# Nanobody substitutions against a bacterial NIPSNAP family protein

A tryptophan, with its broad aromatic ring and hydrogen-bonding nitrogen, was the most distinctive residue of the site considered here on a bacterial NIPSNAP family protein. It lay on a helix, in a surface that also included strands and loops. The binder was a nanobody, a single antibody domain with three binding loops, CDR1 to CDR3. All structures and binding effects described here were computed, and none was measured.

Target sequence: MKTSDFAPIYPVNGDVPADGTPEFMRKNKMVFDFRVYTFKPGGIPAYMAAAGEVAVPIRKRHGIKLAGWYYGDVGELNQVTHIWAYEDLKHLKEGKEAVAADPEWTGNYIPRVRGLLVAQNTYLMNTAEFGPVPE

Starting nanobody: EVQLVESGGGLVKPGGSLRLSCAASGFTLDFYIMAWFRQAPGKEREFVSKIMDEGFTDYADSVKGRFTISRDNAKNSLYLQMNSLRAEDTAVYYCARSKLLNSNSGYIWGQGTLVTVSS

Folding the sequences together gives this model.
Amino acid sequence: MKTSDFAPIYPVNGDVPADGTPEFMRKNKMVFDFRVYTFKPGGIPAYMAAAGEVAVPIRKRHGIKLAGWYYGDVGELNQVTHIWAYEDLKHLKEGKEAVAADPEWTGNYIPRVRGLLVAQNTYLMNTAEFGPVPE
Amino acid sequence: EVQLVESGGGLVKPGGSLRLSCAASGFTLDFYIMAWFRQAPGKEREFVSKIMDEGFTDYADSVKGRFTISRDNAKNSLYLQMNSLRAEDTAVYYCARSKLLNSNSGYIWGQGTLVTVSS
Repeated sequence: MKTSDFAPIYPVNGDVPADGTPEFMRKNKMVFDFRVYTFKPGGIPAYMAAAGEVAVPIRKRHGIKLAGWYYGDVGELNQVTHIWAYEDLKHLKEGKEAVAADPEWTGNYIPRVRGLLVAQNTYLMNTAEFGPVPE
Repeated sequence: EVQLVESGGGLVKPGGSLRLSCAASGFTLDFYIMAWFRQAPGKEREFVSKIMDEGFTDYADSVKGRFTISRDNAKNSLYLQMNSLRAEDTAVYYCARSKLLNSNSGYIWGQGTLVTVSS
């Protein structure tokens, strides 16, 4: 991944910005990957079982921290929002590559969740200094 | 500059196979939603397949079990393996990248490659 794909955004490394950015925005060194997945009706239980048993442990052993996990009621909202923290953009790239190459990801996790997802939206975000971060 | 260049289209008999390629430049494709769409004469462009972050894939019902999307991050390339081709698969096939990183944000399009399935 080229870092130019993210310019011009606020610095993520905590250096003092040149433009007078407010203090509460300046010191976030972690990168937060917000993931909003939409499922076929009834897909969330199977998805969350697979994710909890397989995907979460894989991400954690590569240093990727779970910052939050929320799921909606059945019916019209069939969505899960889950948020992952990376140390920086380099860790994001390398961590995602390591996860994708993990035999349990390709051999166990993906087959269990294939066909459940209708849509995936993701956002790379910073947190405010007053916001929670994972330990 | 972002470019998507499709190749591998051509004429093939029903029941045959083709493999489409899309060479990406000006960006690394591994964090974008990458997709194939197609447009038959007189019809609107329609979704064929997409590959999302972390290996998730989706397919139009009309191609499930016959088409396989994949990507090679080292070659910065997207592929569509098309098996058991039918006359109704005849179309110009477009490689597409999401406008924003791995987000349902609309697409940037390649120039297209023609696939013709005919006796």

Residues were numbered sequentially along each chain, without an antibody numbering scheme. Each candidate was made from the current lead, the best design so far, and compared with it. The starting nanobody, which served as the first lead, could not be placed reliably on the target.

## 1. G26Q

The first candidate replaced G26, at the start of CDR1, with glutamine. Without a dependable starting pose, the glycine had no known partners. Predicted affinity was essentially unchanged, and the substitution was not kept. The binding arrangement remained uncertain, so the added polar side chain could not be assigned a role.

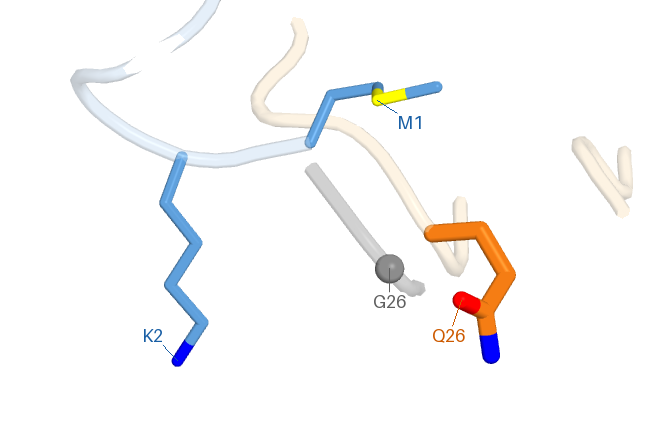
G26Q is shown with target M1 and K2, with the old residue in gray, the new side chain in orange and target residues in blue. In every panel, a dashed line is a polar contact in that particular model; some don't hold up in repeat predictions, and the text doesn't count them.

## 2. F31Y/D53W

F31Y added a hydroxyl to an aromatic ring in CDR1, while D53W exchanged a small acid in CDR2 for the largest side chain. Neither original residue had established contacts. The modelled interaction got weaker, and both substitutions were dropped. No trustworthy pose emerged, and the loss could not be attributed to either one.

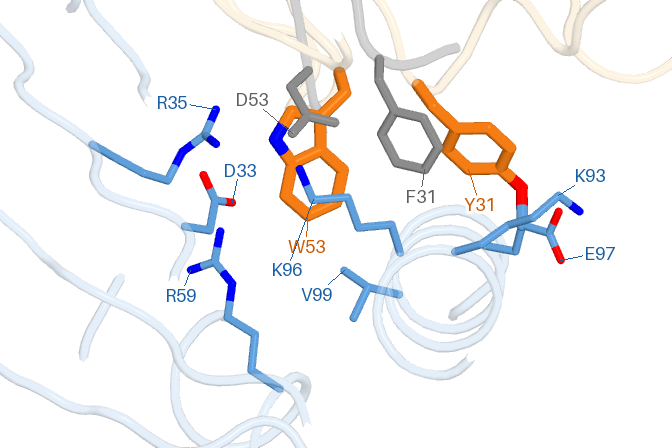
F31Y/D53W is shown among target residues including R35, R59, K93 and K96.

## 3. D53Y

The nanobody's D53, its partners still unknown, was next changed alone to tyrosine. Predicted affinity was lower, and aspartate stayed. Losing the negative charge or adding a bulky ring might have been responsible, but the complex was too uncertain to distinguish these explanations.

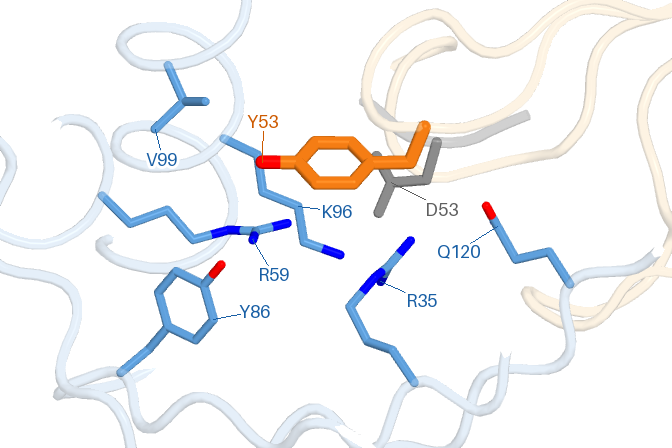
D53Y is shown with nearby target residues including R35, R59, K96 and Q120.

## 4. G55M

Methionine introduced a flexible, nonpolar side chain at G55 in CDR2, where no contacts had been defined. The modelled interaction was about as strong as before, so the current lead stood. This candidate could be placed on the target, with M55 resting against target A100 and T106, yet those contacts brought no evident net benefit.

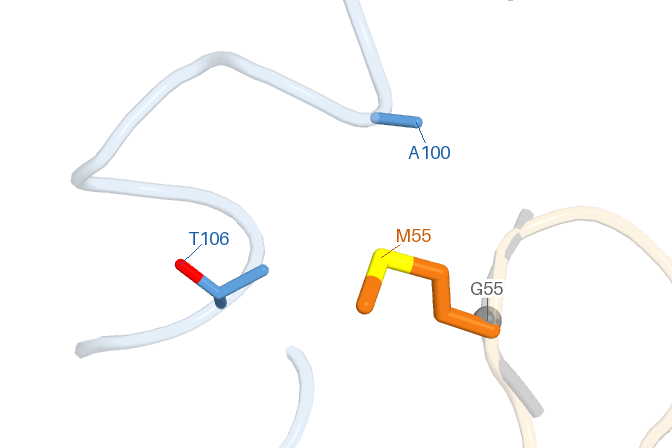
G55M is shown beside target A100 and T106.

## 5. T28K/N102P

This candidate combined a positive charge in CDR1 with a proline in CDR3, replacing two polar residues whose partners were unresolved. It had lower predicted affinity and was set aside. Proline restricts the backbone and removes an amide hydrogen, which might have disturbed CDR3. With no reliable structure, however, the lysine was an equally possible cause.

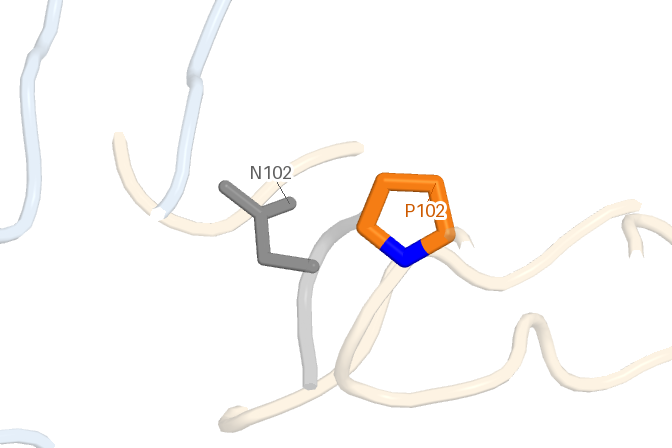
N102P is shown with the old binder laid onto the new pose and no target residue close enough to draw.

## 6. G55K

Lysine placed a long, positively charged side chain at CDR2 position 55, where the current lead's glycine had no assigned neighbors on the target. The modelled interaction weakened, and glycine was retained. The pose was again unresolved. Since the similarly long methionine had been tolerated, charge was a more plausible problem than length.

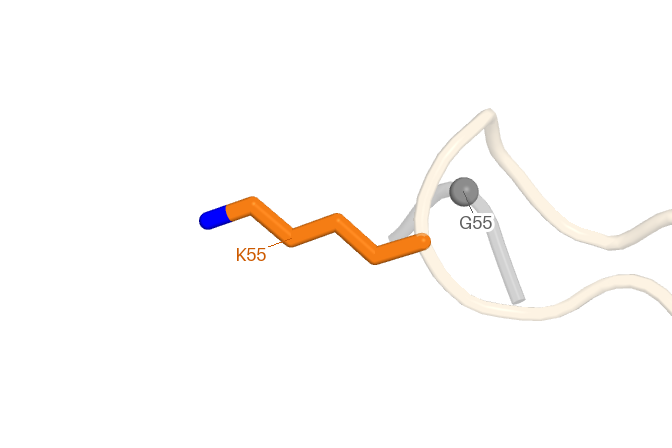
G55K is shown with the old binder superimposed on the new pose and no target residue within drawing range.

## 7. D53P

Proline replaced D53 in CDR2, still without a known interface role for the aspartate. Predicted affinity fell, and the candidate was discarded. It offered no dependable contacts to interpret. Backbone restriction might have contributed, but proline and tyrosine had both removed the carboxylate, suggesting that the acid itself was useful.

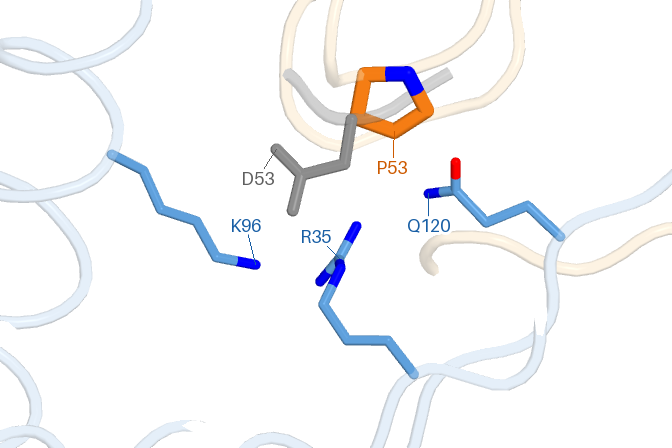
D53P is shown with target R35, K96 and Q120.

## 8. G55Y

The nanobody's G55, whose surroundings remained undefined, was changed to tyrosine. The result was a weaker modelled interaction, leaving the current lead in place. No clear binding arrangement accounted for this. One possibility was that the loop could accommodate a pliable, neutral methionine more easily than a rigid ring or a positive charge.

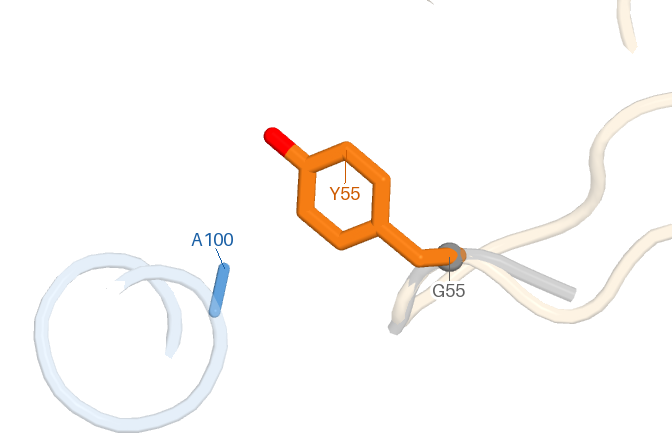
G55Y is shown near target A100.

## 9. M52T/E54L

Two CDR2 residues without established partners changed together: M52 became the smaller, polar threonine, and the acidic E54 became leucine. Predicted affinity stayed about level, and neither substitution was carried forward. The placement was still doubtful. Both changes might have been neutral, or a gain from one might have concealed a loss from the other.

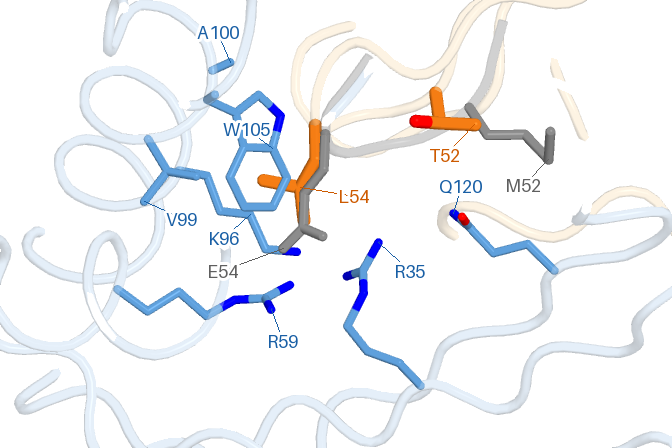
M52T/E54L is shown among target residues including R35, R59, W105 and Q120.

## 10. T57I

T57I kept a branched side chain in CDR2 but replaced its hydroxyl with hydrocarbon. The threonine's contacts were unknown. Predicted affinity was higher, and this candidate became the current lead.

The nanobody now had an interpretable pose, although I57 only grazed target R114. So slight a contact did not explain the gain. An effect on the conformation of CDR2 was possible but unproven.

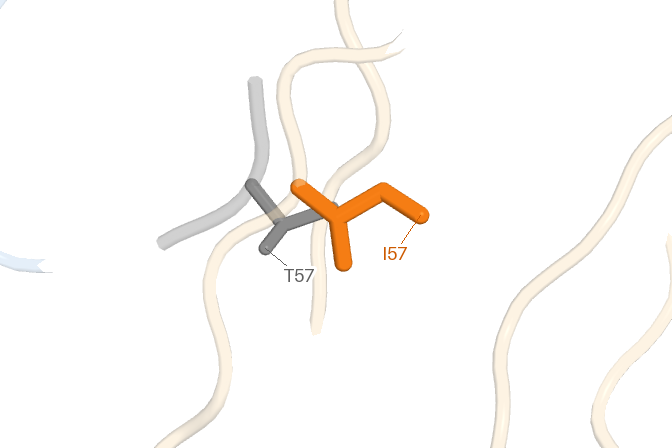
T57I is shown with no target residue near enough to include.

## 11. M52N

In the lead carrying I57, the CDR2 residue M52 lay against Q120 on a target strand. Asparagine replaced its long nonpolar chain with a short amide. The modelled interaction got stronger, and M52N joined T57I in the current lead.

N52 still touched Q120 and now formed a hydrogen bond with it. Asparagine and glutamine can each donate and accept hydrogen bonds, so a better polar match probably contributed.

The pose also shifted. In CDR1, T28 gained a hydrogen bond to target D5, Y32 bonded to the backbone of that residue, and F31 met target F6. The nanobody's E54 escaped a close approach to the like-charged target D33 but lost its salt bridge to target K96. A backbone hydrogen bond between CDR3 N102 and target T122 also disappeared. The gain might therefore have reflected the wider rearrangement as well as the local bond.

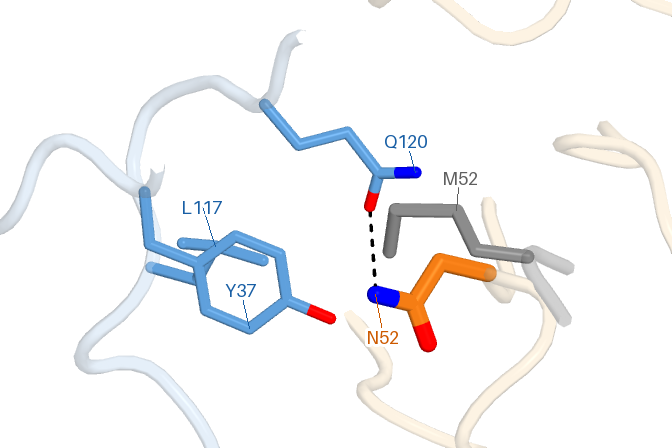
M52N is shown with target Y37, L117 and Q120.

## 12. I57E/L101S

Glutamate replaced I57 in CDR2, which had only brushed target R114 and G115. Serine replaced L101 in CDR3, which had leaned on target F6 and made hydrogen bonds through its backbone to target Q120 and T122. Predicted affinity hardly moved, and the pair was not adopted.

E57 lay against R114, formed a salt bridge with it and made a backbone hydrogen bond with G115. S101 kept only a light contact with T122, while the neighboring N102 took over the bonds to Q120 and T122. The CDR1 contacts with target D5 and F6 were lost. Gains in CDR2 might thus have been offset elsewhere, illustrating why a new salt bridge need not improve a whole interface.

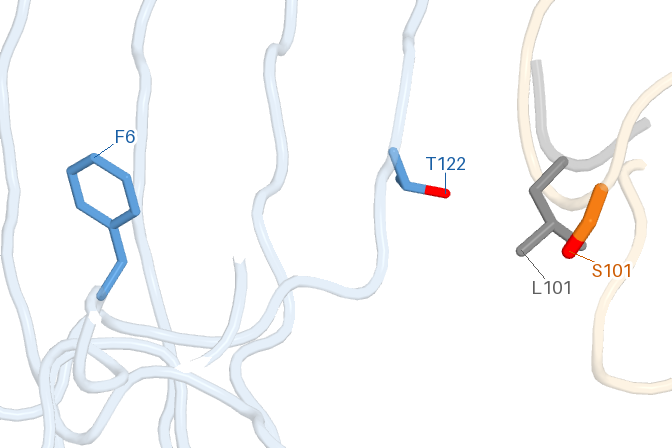
L101S is shown with target F6 and T122.

## 13. L101R/N102S

Both substitutions fell in CDR3. L101, with its side chain against target F6, became arginine. N102, which touched target N121 and hydrogen-bonded to the backbone of T122, became serine. The modelled interaction was of similar strength, so the current lead was retained.

R101 kept a backbone hydrogen bond to T122, and the backbone of S102 bonded to Q120 and T122. The nanobody's N104 took over contacts with target A119 and Q120 from S103, which now bonded to T122. CDR3 thus met the same strand through different residues. Its reliance on backbone atoms probably helped it tolerate new side chains.

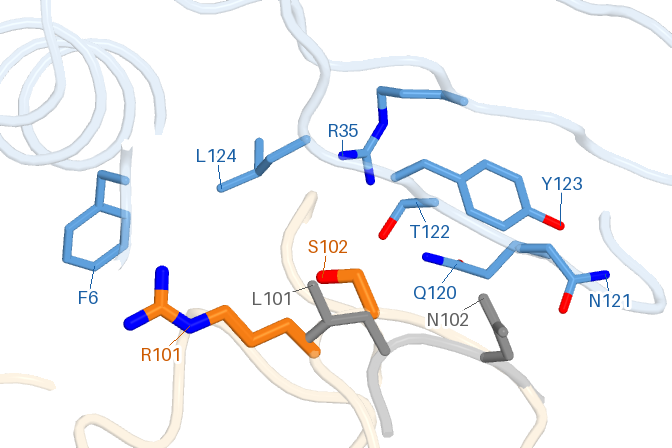
L101R/N102S is shown with target residues including F6, Q120, N121 and T122.

## 14. G26E

Glutamate added a negative charge at G26 in CDR1, which had no persistent contact with the target. There was no appreciable change in predicted affinity, and glycine stayed. E26 found no steady partner either. The bonds from nanobody T28 and Y32 to target D5 disappeared, as did the contact of F31 with target K93, suggesting that these CDR1 interactions contributed little.

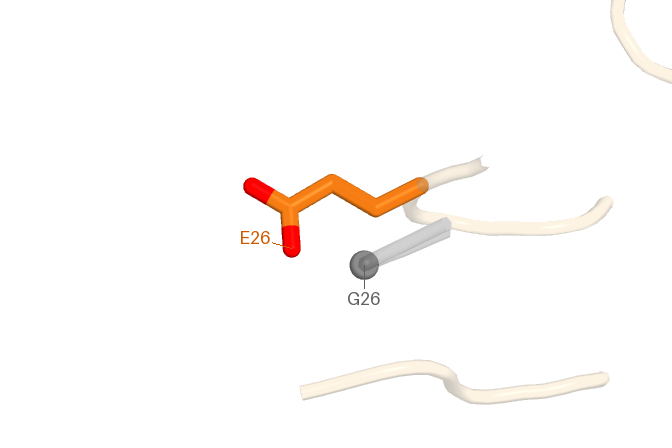
G26E is shown with no target residue close enough to appear.

## 15. I57T

This candidate restored threonine at CDR2 position 57, where isoleucine lightly touched target R114 and G115. The modelled interaction held roughly steady, and the current lead kept I57.

T57 made the same glancing contacts. Elsewhere, nanobody D30 gained a salt bridge to target K93, while F31 left that lysine and the CDR1 bonds to target D5 were lost. The earlier advantage of isoleucine apparently depended on context, since it was no longer evident with N52 present.

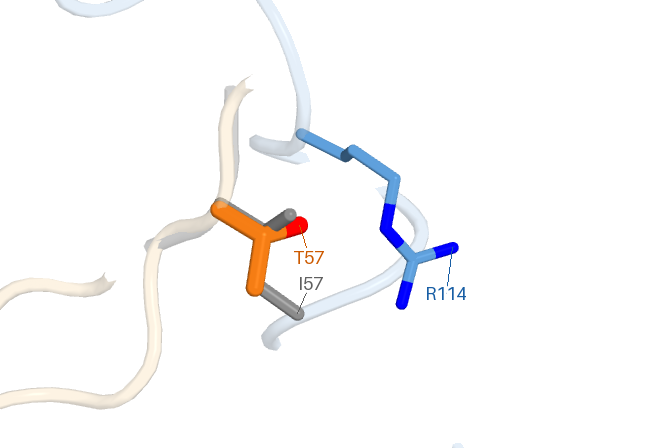
I57T is shown beside target R114.

## 16. F31E/F56M

Two phenylalanines were replaced together. F31 in CDR1, which contacted target M1, F6, L92, K93 and K96, became glutamate. F56 in CDR2, which sat against a hydrophobic patch of target Y37, Y47, Y109, I110, V113 and L117, became methionine. Predicted affinity rose, and both substitutions entered the current lead.

E31 only skimmed K93, and M56 rested on a smaller part of the patch, comprising Y47, V113 and L117. Nearby, I57 gained a backbone hydrogen bond with target G115, and the nanobody's D58 formed a salt bridge with target K40. CDR1 lost its bonds to target D5, but its D30 was also relieved of a close approach to the like-charged target E97. Flexible methionine might have let CDR2 settle more favorably, although this candidate alone could not separate the two substitutions.

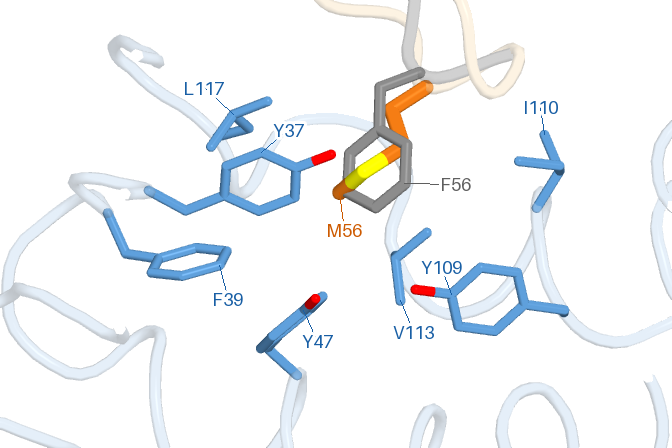
F56M is shown with target Y37, F39, Y47, Y109, I110, V113 and L117.

## 17. M56F

With E31 left in place, phenylalanine was restored at CDR2 position 56, where methionine touched target Y47, V113 and L117. The modelled interaction became weaker, so M56 was kept.

The ring regained its contacts with target Y37, Y109 and I110, showing that a wider reach did not ensure higher predicted affinity. This comparison isolated a benefit from methionine in the presence of E31, while the contribution of E31 remained unknown. The contacts did not explain the preference, though methionine might have adapted to the patch with less strain.

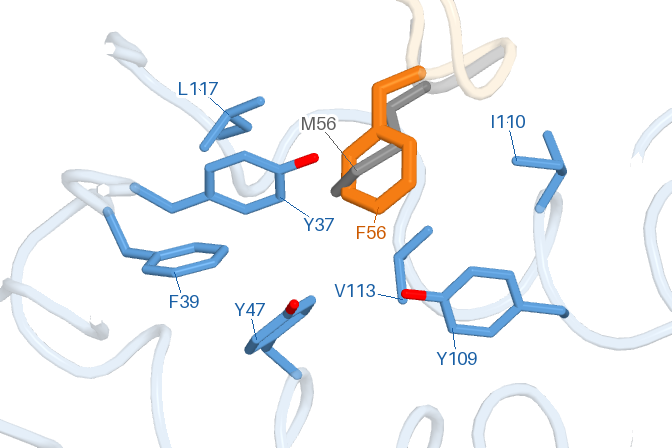
M56F is shown among target residues including Y37, Y47, Y109, V113 and L117.

## The final design and what the target favored

The best design was candidate 16, carrying F31E/M52N/F56M/T57I. Its predicted affinity was far higher than that of the starting nanobody, and its interface was modelled with confidence.

Final nanobody: EVQLVESGGGLVKPGGSLRLSCAASGFTLDEYIMAWFRQAPGKEREFVSKINDEGMIDYADSVKGRFTISRDNAKNSLYLQMNSLRAEDTAVYYCARSKLLNSNSGYIWGQGTLVTVSS

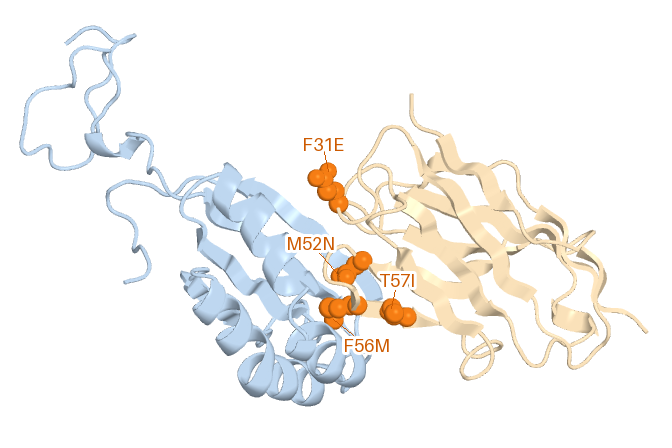
The final complex is shown with the target in pale blue, the nanobody in pale orange and the side chains that differ from the start as orange spheres.

CDR2 carried most of the modelled interface. The predictions favored a small amide at position 52, able to hydrogen-bond with target Q120, and a flexible hydrophobic side chain at 56, against target Y47, V113 and L117. These preferences had the clearest support from single substitutions. Position 57 appeared more permissive, perhaps because its bond to target G115 used the backbone.

Acidic CDR2 residues matched the site's positive charges. D53 formed salt bridges with target R35 and K96, and every candidate that replaced it had lower predicted affinity. E54 paired with target R59 and made hydrogen bonds to target Y37 and, through its backbone, W105. D58 paired with target K40, although the nanobody's framework K64 placed a like charge nearby. The case for acids at 54 and 58 rested on contacts alone, since neither was changed in isolation.

CDR3 positions 101 to 103 held the target strand from A119 to T122, largely through hydrogen bonds involving backbone atoms, and the side chains at 101 and 102 seemed replaceable. CDR1 contacts with the target's N-terminal segment appeared dispensable.

Overall, the predictions favored an acidic CDR2 with asparagine at 52 and methionine at 56, supported by a CDR3 backbone free to bond with the strand. They disfavored replacing D53, introducing lysine or tyrosine at 55, and returning to phenylalanine at 56.